# Designing a minibinder against a YugN-like protein

The target is a YugN-like family protein from Aneurinibacillus, possibly a single domain of it.

Target sequence: MKIVETNLIGQEFSFDLVDTVLHDIGFNRGGMFDYDWAAYDYPLMTSKIGDYVYLRIFTRATSGEIERSNCMVKVTDVMISGAKYHEGLDFNKEIEKRYVDRSREILNEVAQHLKMDKIEINIRDASAEECQARSGVRPVF

Starting binder, 67 residues: MRVEDAKTIEELYDLYRKRLRRARSKEEVRRVFEEHKDAFERLAKEEGMYIHLVFFYNLFEIKLGRL

Here is the predicted structure of the unmutated complex.
Amino acid sequence: MKIVETNLIGQEFSFDLVDTVLHDIGFNRGGMFDYDWAAYDYPLMTSKIGDYVYLRIFTRATSGEIERSNCMVKVTDVMISGAKYHEGLDFNKEIEKRYVDRSREILNEVAQHLKMDKIEINIRDASAEECQARSGVRPVF
Amino acid sequence: MRVEDAKTIEELYDLYRKRLRRARSKEEVRRVFEEHKDAFERLAKEEGMYIHLVFFYNLFEIKLGRL
């Protein structure tokens, strides 16, 4: 897993704006939400053996509820992670530089569509503790 | 780039998401979806990679329902 340090984190938006923008860019939320949080995945890589790599943007409601009118959300985490299609998260998966570079490109598009002046992006390896803290939401297809 | 020029499902997904984003009517959304469907199904089968195919259908339904 890689952590994306970015000024997108901590910014507040309407849920309707974030949901629209992220789907327009190519993220999928699916069933990755509850009343107070939503996760969005962009598919970076898949393979014949069921491995995949995704870019995740995680949000939490700051007012209202996810999928309700007038909901406001905050971006809380941005990460690049591996998973196996039927086995769940794979924090030990090595993430190739091309997918790190692709994630920067996608995040620049997100920033542009959210009308941010400039996105700052620093990508680093996650600690074991950081991986554990993010294990609660599995990719949904 | 044209649909037939995409060599990988990743390239096809990049093309599709950009074209779908620009669609302004339900008819345009359906046209973009149909133009890419055979290529997505072929590349997913050839590569054994079904995640992008699932996202292809999901983005279509989301965009269609929003318009």

The target's site includes an acidic helix (D19 to D24), a largely uncharged surface (G26, N28, Y42, P43, T46, F141) and a charged edge (R102, E109). The binder meets it mainly through helices 1 and 3.

All structures and binding effects here are computed, not measured. Each mutant is built from and compared with the template, the best design so far.

## Y13W and R24K

Binder Y13, in helix 1, lies against target G26, Y42 and P43 and hydrogen-bonds to the G26 backbone; loop residue R24 has no lasting contact. Predicted affinity is higher, and both swaps are kept. W13 still covers G26 and P43 but now hydrogen-bonds to Y42. K24 stays unengaged, so the broader ring is the likelier contributor.

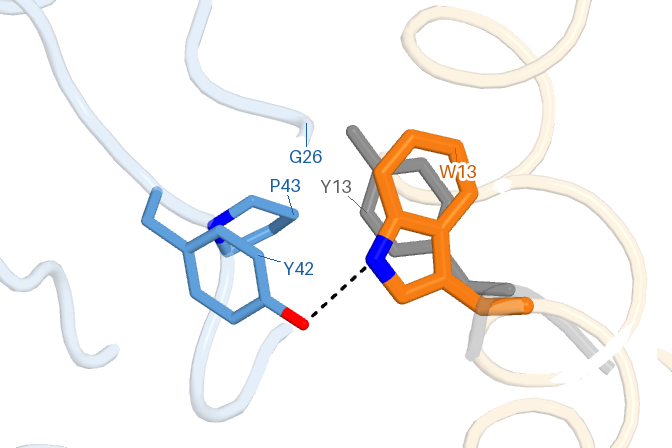
Y13W beside target G26, Y42 and P43, with the old side chain gray, the new orange and the target blue. These views use one predicted model apiece and draw its polar contacts as dashes; the text counts only contacts that most of the models share.

## M49A and L59G

The binder's loop residue M49 rests on target T46 and S47, while L59 in helix 3 grazes H23. This mutant is a far poorer predicted binder, with no reliable placement. Glycine may loosen the helix in this template, though neither swap is isolated here.

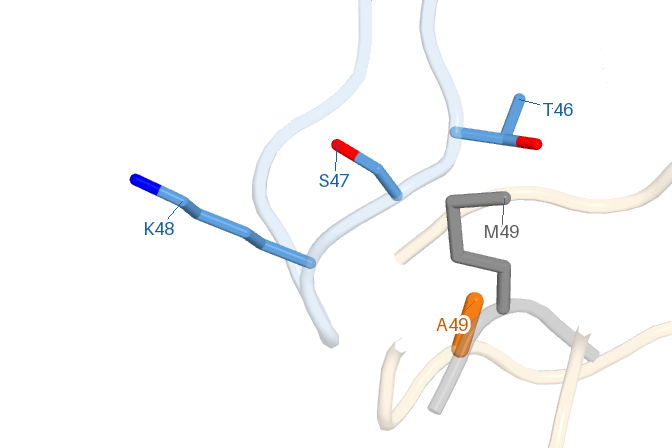
M49A overlaid on the template's pose, near target T46, S47 and K48.

## R17W, N58M and R66H

Binder R17 bonds to target I25, Y42 and E109, N58 brushes N28 and F141, and R66 engages D19, T20, H23 and D24. Binding becomes much less likely, by the model. No dependable complex emerges, plausibly because two salt bridges disappear together.

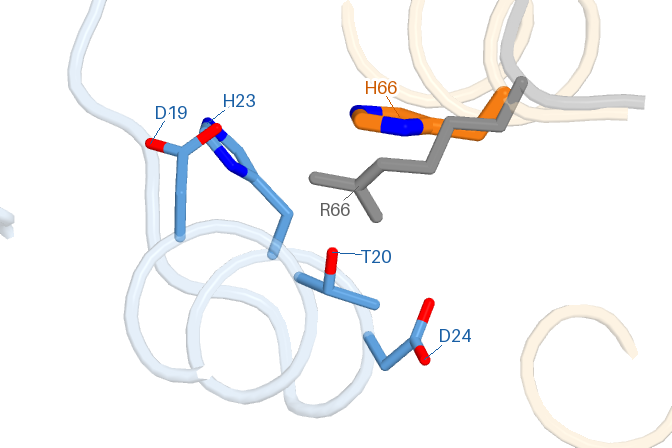
R66H overlaid on the template's pose, near target D19, T20, H23 and D24.

## R21E, M49V and F55Y

Binder R21 pairs with target E109, M49 touches T46 and S47, and F55 sits among N28, P43, Y54 and F141. Predicted affinity is far lower, and the binding mode is uncertain. Glutamate could repel E109, and tyrosine's hydroxyl may be hard to bury.

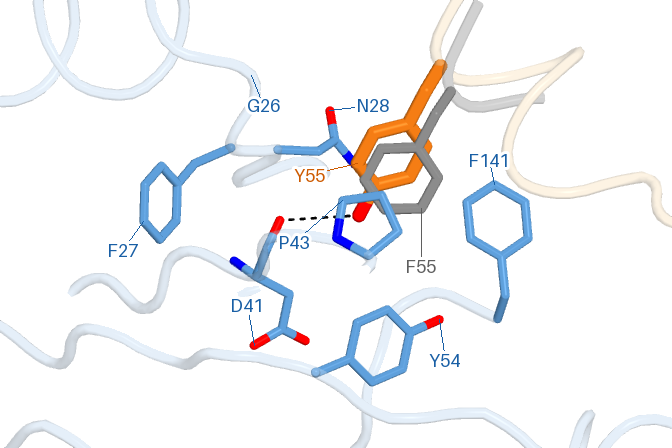
F55Y among target N28, P43, Y54 and F141.

## R17D and R21N

Both helix 1 arginines form salt bridges with target E109 and hydrogen bonds to the backbone at D24 or I25. Replacing them is predicted to impair binding severely. The model cannot place this mutant securely, suggesting that the patch needs a positive partner.

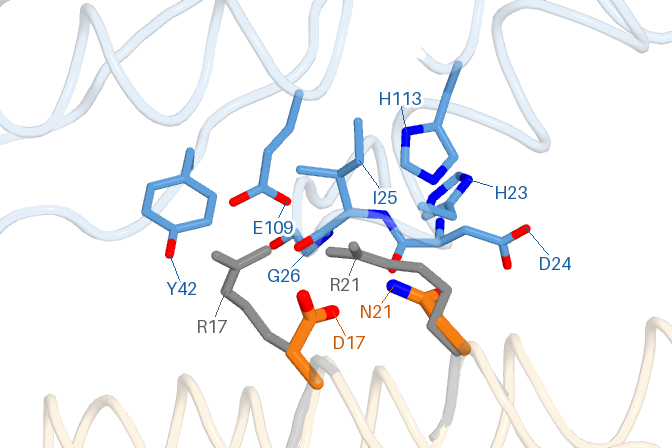
R17D and R21N overlaid on the template's pose, near target D24, I25, Y42 and E109.

## E47Q and L59F

Binder E47, in helix 2, only skims target S47, as L59 does H23. The result is a much poorer predicted binder with no trustworthy pose. Such light contacts explain little, although the rigid ring might crowd the interface.

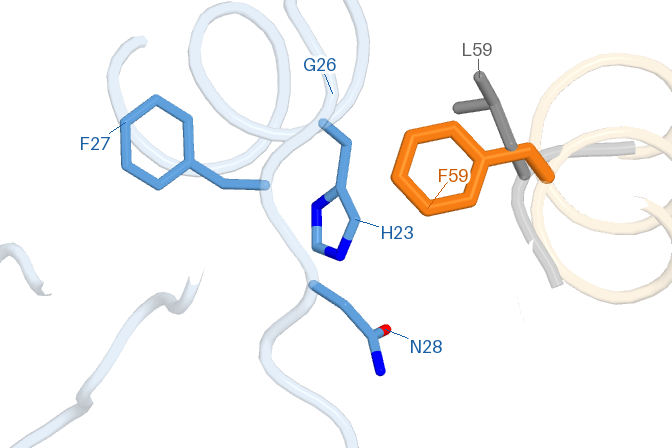
L59F beside target H23, G26, F27 and N28.

## H52I and V54D

In binder helix 3, H52 hydrogen-bonds to target T46 and the P43 backbone, and V54 leans on F141. The pair is predicted to improve binding and joins the template. I52 rests against P43 without those bonds, and D54 still meets F141. A nonpolar side chain may suit the proline, but the contacts do not settle which swap helps.

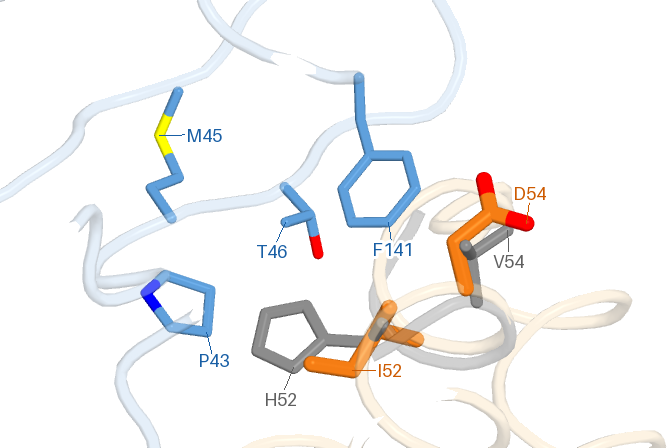
H52I and V54D with target P43, M45, T46 and F141.

## D54W and N58H

Binder D54 contacts target F141, while N58 lightly touches N28 and F141. Predicted affinity is much lower. Yet W54 reaches both N28 and F141, and H58 hydrogen-bonds to N28. These contacts leave the loss unexplained: touching more is not always better.

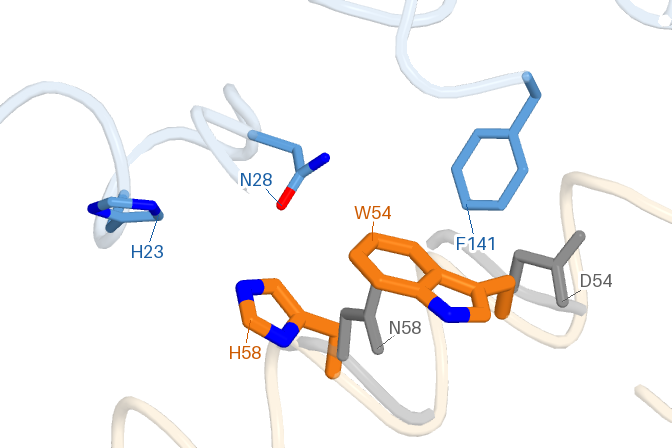
D54W and N58H with target H23, N28 and F141.

## M49A

Binder M49, lying against target T46 and S47, is now shortened alone. This mutant is more likely to bind, by the model, and becomes the template. Alanine keeps both contacts, perhaps sparing the cost of immobilizing a flexible chain. That casts suspicion on L59G in the earlier pairing, although the template has since changed.

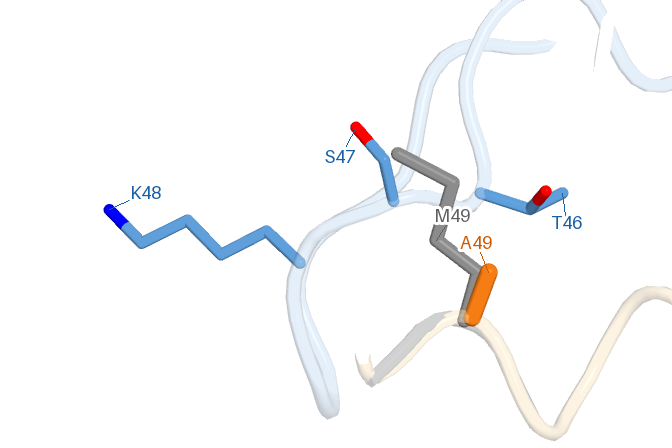
M49A beside target T46, S47 and K48.

## I51M and K63Y

Binder I51 nestles against target T46, Y52 and F141, and K63 forms a salt bridge with D24. The swaps are predicted to impair binding greatly, leaving no convincing complex. Losing the branched shape, the charge pair or both could be responsible.

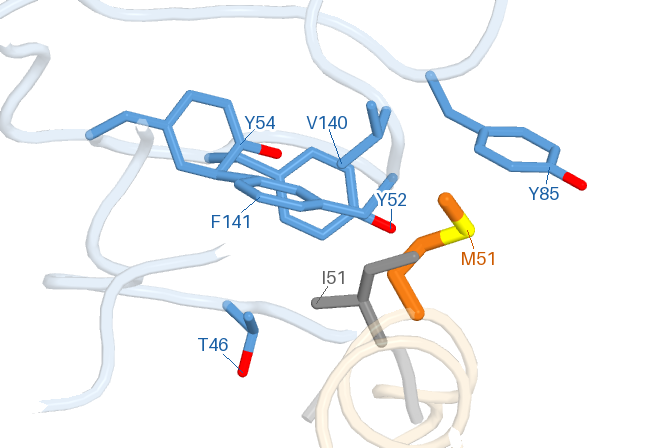
I51M among target T46, Y52, Y85 and F141.

## L59T and R66Q

Binder L59 grazes target H23; R66 touches T20 and pairs with D24. Predicted affinity is about the same, and the template stays. T59 has no stable partner and Q66 only faint ones, while binder W13 gains packing against target Y42. Neither replaced side chain seems essential here.

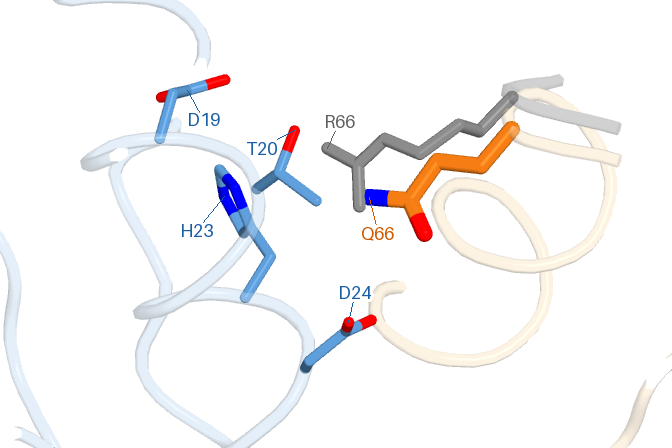
R66Q beside target D19, T20, H23 and D24.

## D14R and F55V

Binder D14 forms a salt bridge with target R102, and F55 fills the space among N28, P43, Y54 and F141. By the model, this mutant is far less likely to bind, and its position is unresolved. Arginine may repel R102, while valine probably leaves a gap.

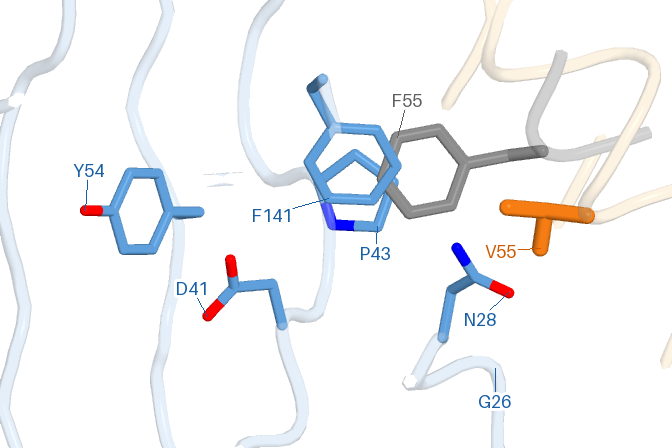
F55V among target N28, P43, Y54 and F141.

## D5E, K45R and L59G

Binder D5, in a loop, and K45, in helix 2, lack lasting contacts; L59 brushes target H23. Predicted binding is essentially unchanged, so nothing is adopted. G59 makes no steady contact. Glycine is tolerated here even alongside A49, so the earlier loss apparently depends on the surrounding sequence.

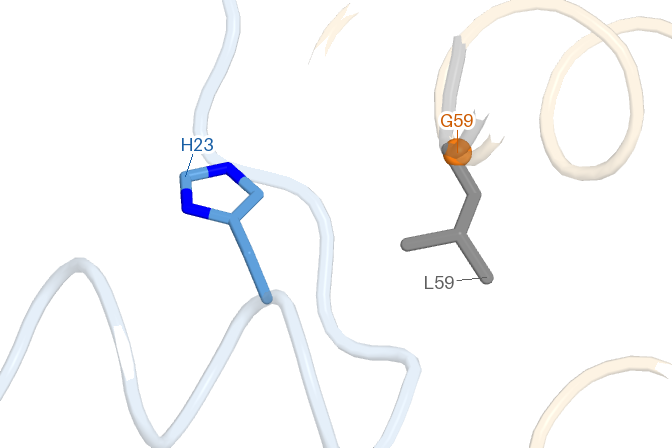
L59G beside target H23.

## W13F, A49E and D54I

Binder W13 contacts target G26, Y42 and P43, A49 meets T46 and S47, and D54 touches F141. A far poorer predicted binder results, without a credible pose. Phenylalanine cannot donate the hydrogen bond to Y42, but either other swap may share the blame.

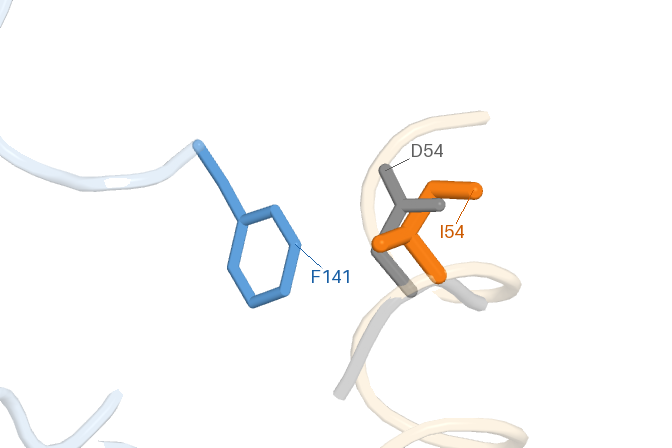
D54I overlaid on the template's pose, near target F141.

## D5E, L20R and I62V

Binder D5 and helix 1 residue L20 have no stable target partner, while I62 rests on target H23. Predicted affinity is higher, and all three swaps carry forward. R20 hydrogen-bonds to the H23 backbone, V62 retains its contact and E5 stays free. Binder L59 settles onto target G26 and N28, and R66 trades its D24 salt bridge for a hydrogen bond to T20. Arginine's reach is a plausible, unisolated cause.

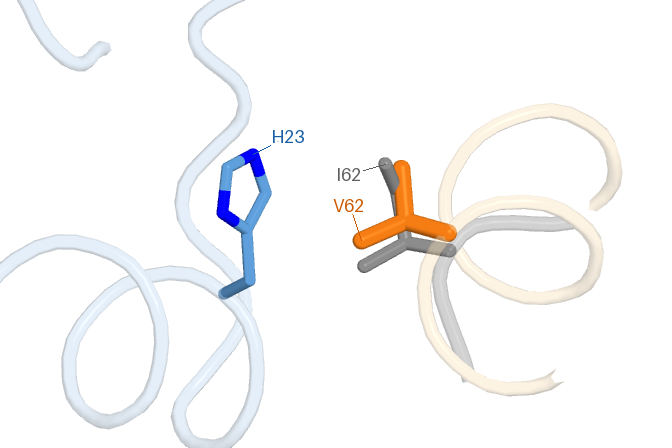
I62V beside target H23.

## E10R, R17N and R21K

In binder helix 1, E10 skims target R98, R17 bonds to I25, Y42 and E109, and R21 also pairs with E109. Predicted affinity falls steeply. R10 bonds to the backbone of target P43 and L44, and K21 preserves the salt bridge, but N17 holds only I25. Losing R17's length and charge is the likeliest explanation.

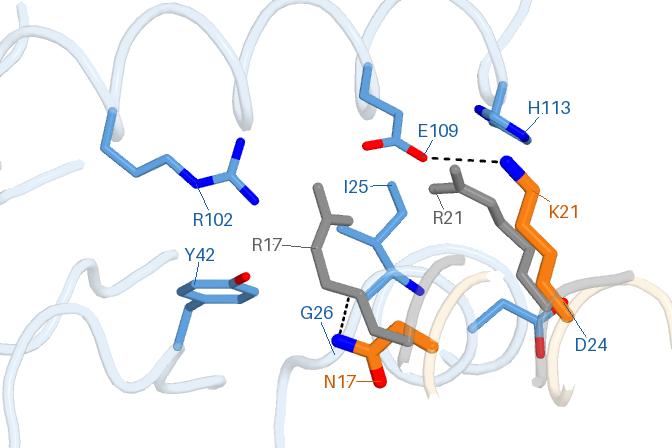
R17N and R21K with target D24, I25, Y42, E109 and H113.

## R21N, E47Y and L59H

Binder R21 engages target D24, E109 and H113, E47 has no persistent contact, and L59 covers G26 and N28. The model finds binding much less likely and gives no reliable arrangement. Asparagine cannot replace the salt bridge, and a ring at 59 may again fit badly.

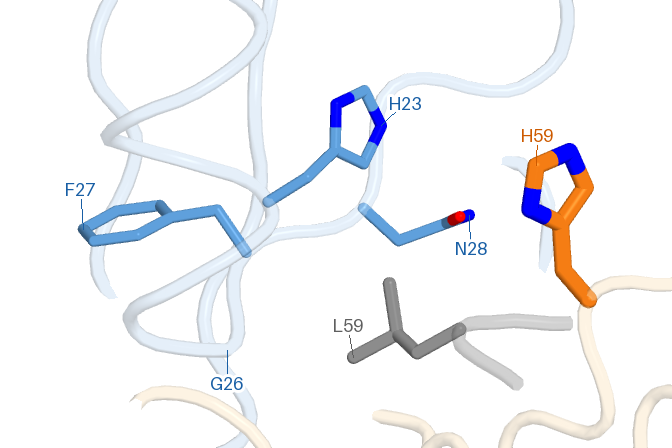
L59H overlaid on the template's pose, near target H23, G26, F27 and N28.

## R20L and D54I

Binder R20 bonds to the backbone of target H23, and D54 lies against F141. This mutant is a poorer predicted binder. I54 keeps its contact, but L20 disengages, binder L59 leaves G26 and N28, and N58 leaves F141. This supports a role for R20 without isolating it.

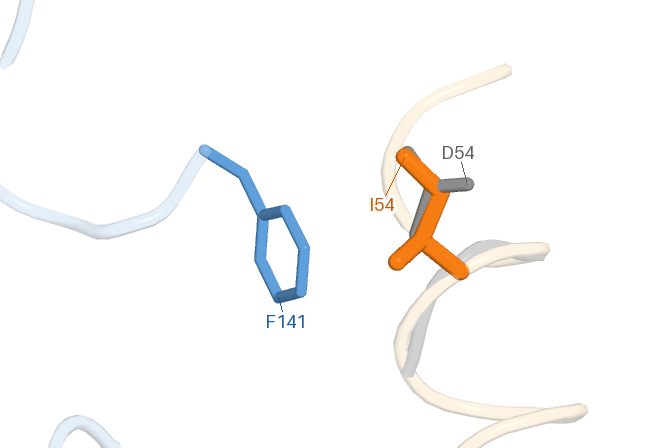
D54I beside target F141.

## A49N

Binder A49 sits against target T46. The swap leaves predicted affinity about level and is not kept. N49 just brushes target M45, T46 and Y52. Other binder residues gain contacts with M45 and Y52 but lose them with T46, changes that may cancel.

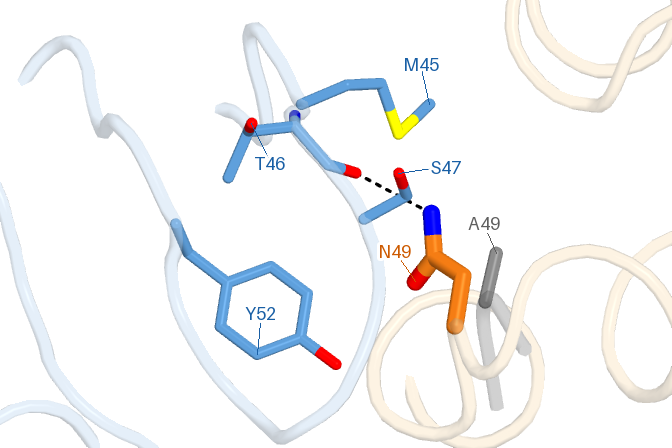
A49N beside target M45, T46, S47 and Y52.

## The final design and what the target wants

The best design overall: MRVEEAKTIEELWDLYRKRRRRAKSKEEVRRVFEEHKDAFERLAKEEGAYIILDFFYNLFEVKLGRL

It carries D5E, Y13W, L20R, R24K, M49A, H52I, V54D and I62V. It is a far better predicted binder than the start, with a confidently modelled interface.

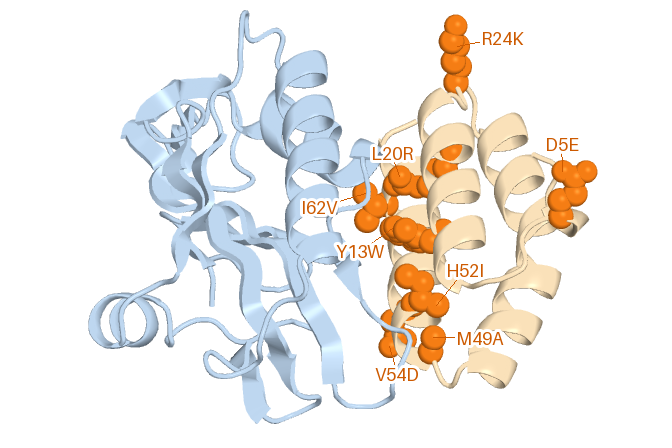
The final complex, with the target pale blue, the binder pale orange and changed side chains as orange spheres.

On binder helix 1, the predictions favor long, positive side chains: R17 and R21 toward target E109, and R20 toward the H23 backbone. They also favor acidic D14 opposite target R102, and W13, whose ring covers G26 and P43 while bonding to Y42.

On helix 3, they favor nonpolar I51, I52 and F55 against the target surface around P43, T46 and F141, with aspartate at 54. In the preceding loop, alanine at 49 beats methionine, the only gain traced to a single swap. Binder V62, K63 and R66 line the target's acidic helix, though R66 appears replaceable.

The predictions argue against removing the charge at binder positions 17 or 21, reversing it at 14, altering F55, or placing large nonpolar groups at 54 or rings at 59. Each of these cautions is inferred from mutants carrying several swaps.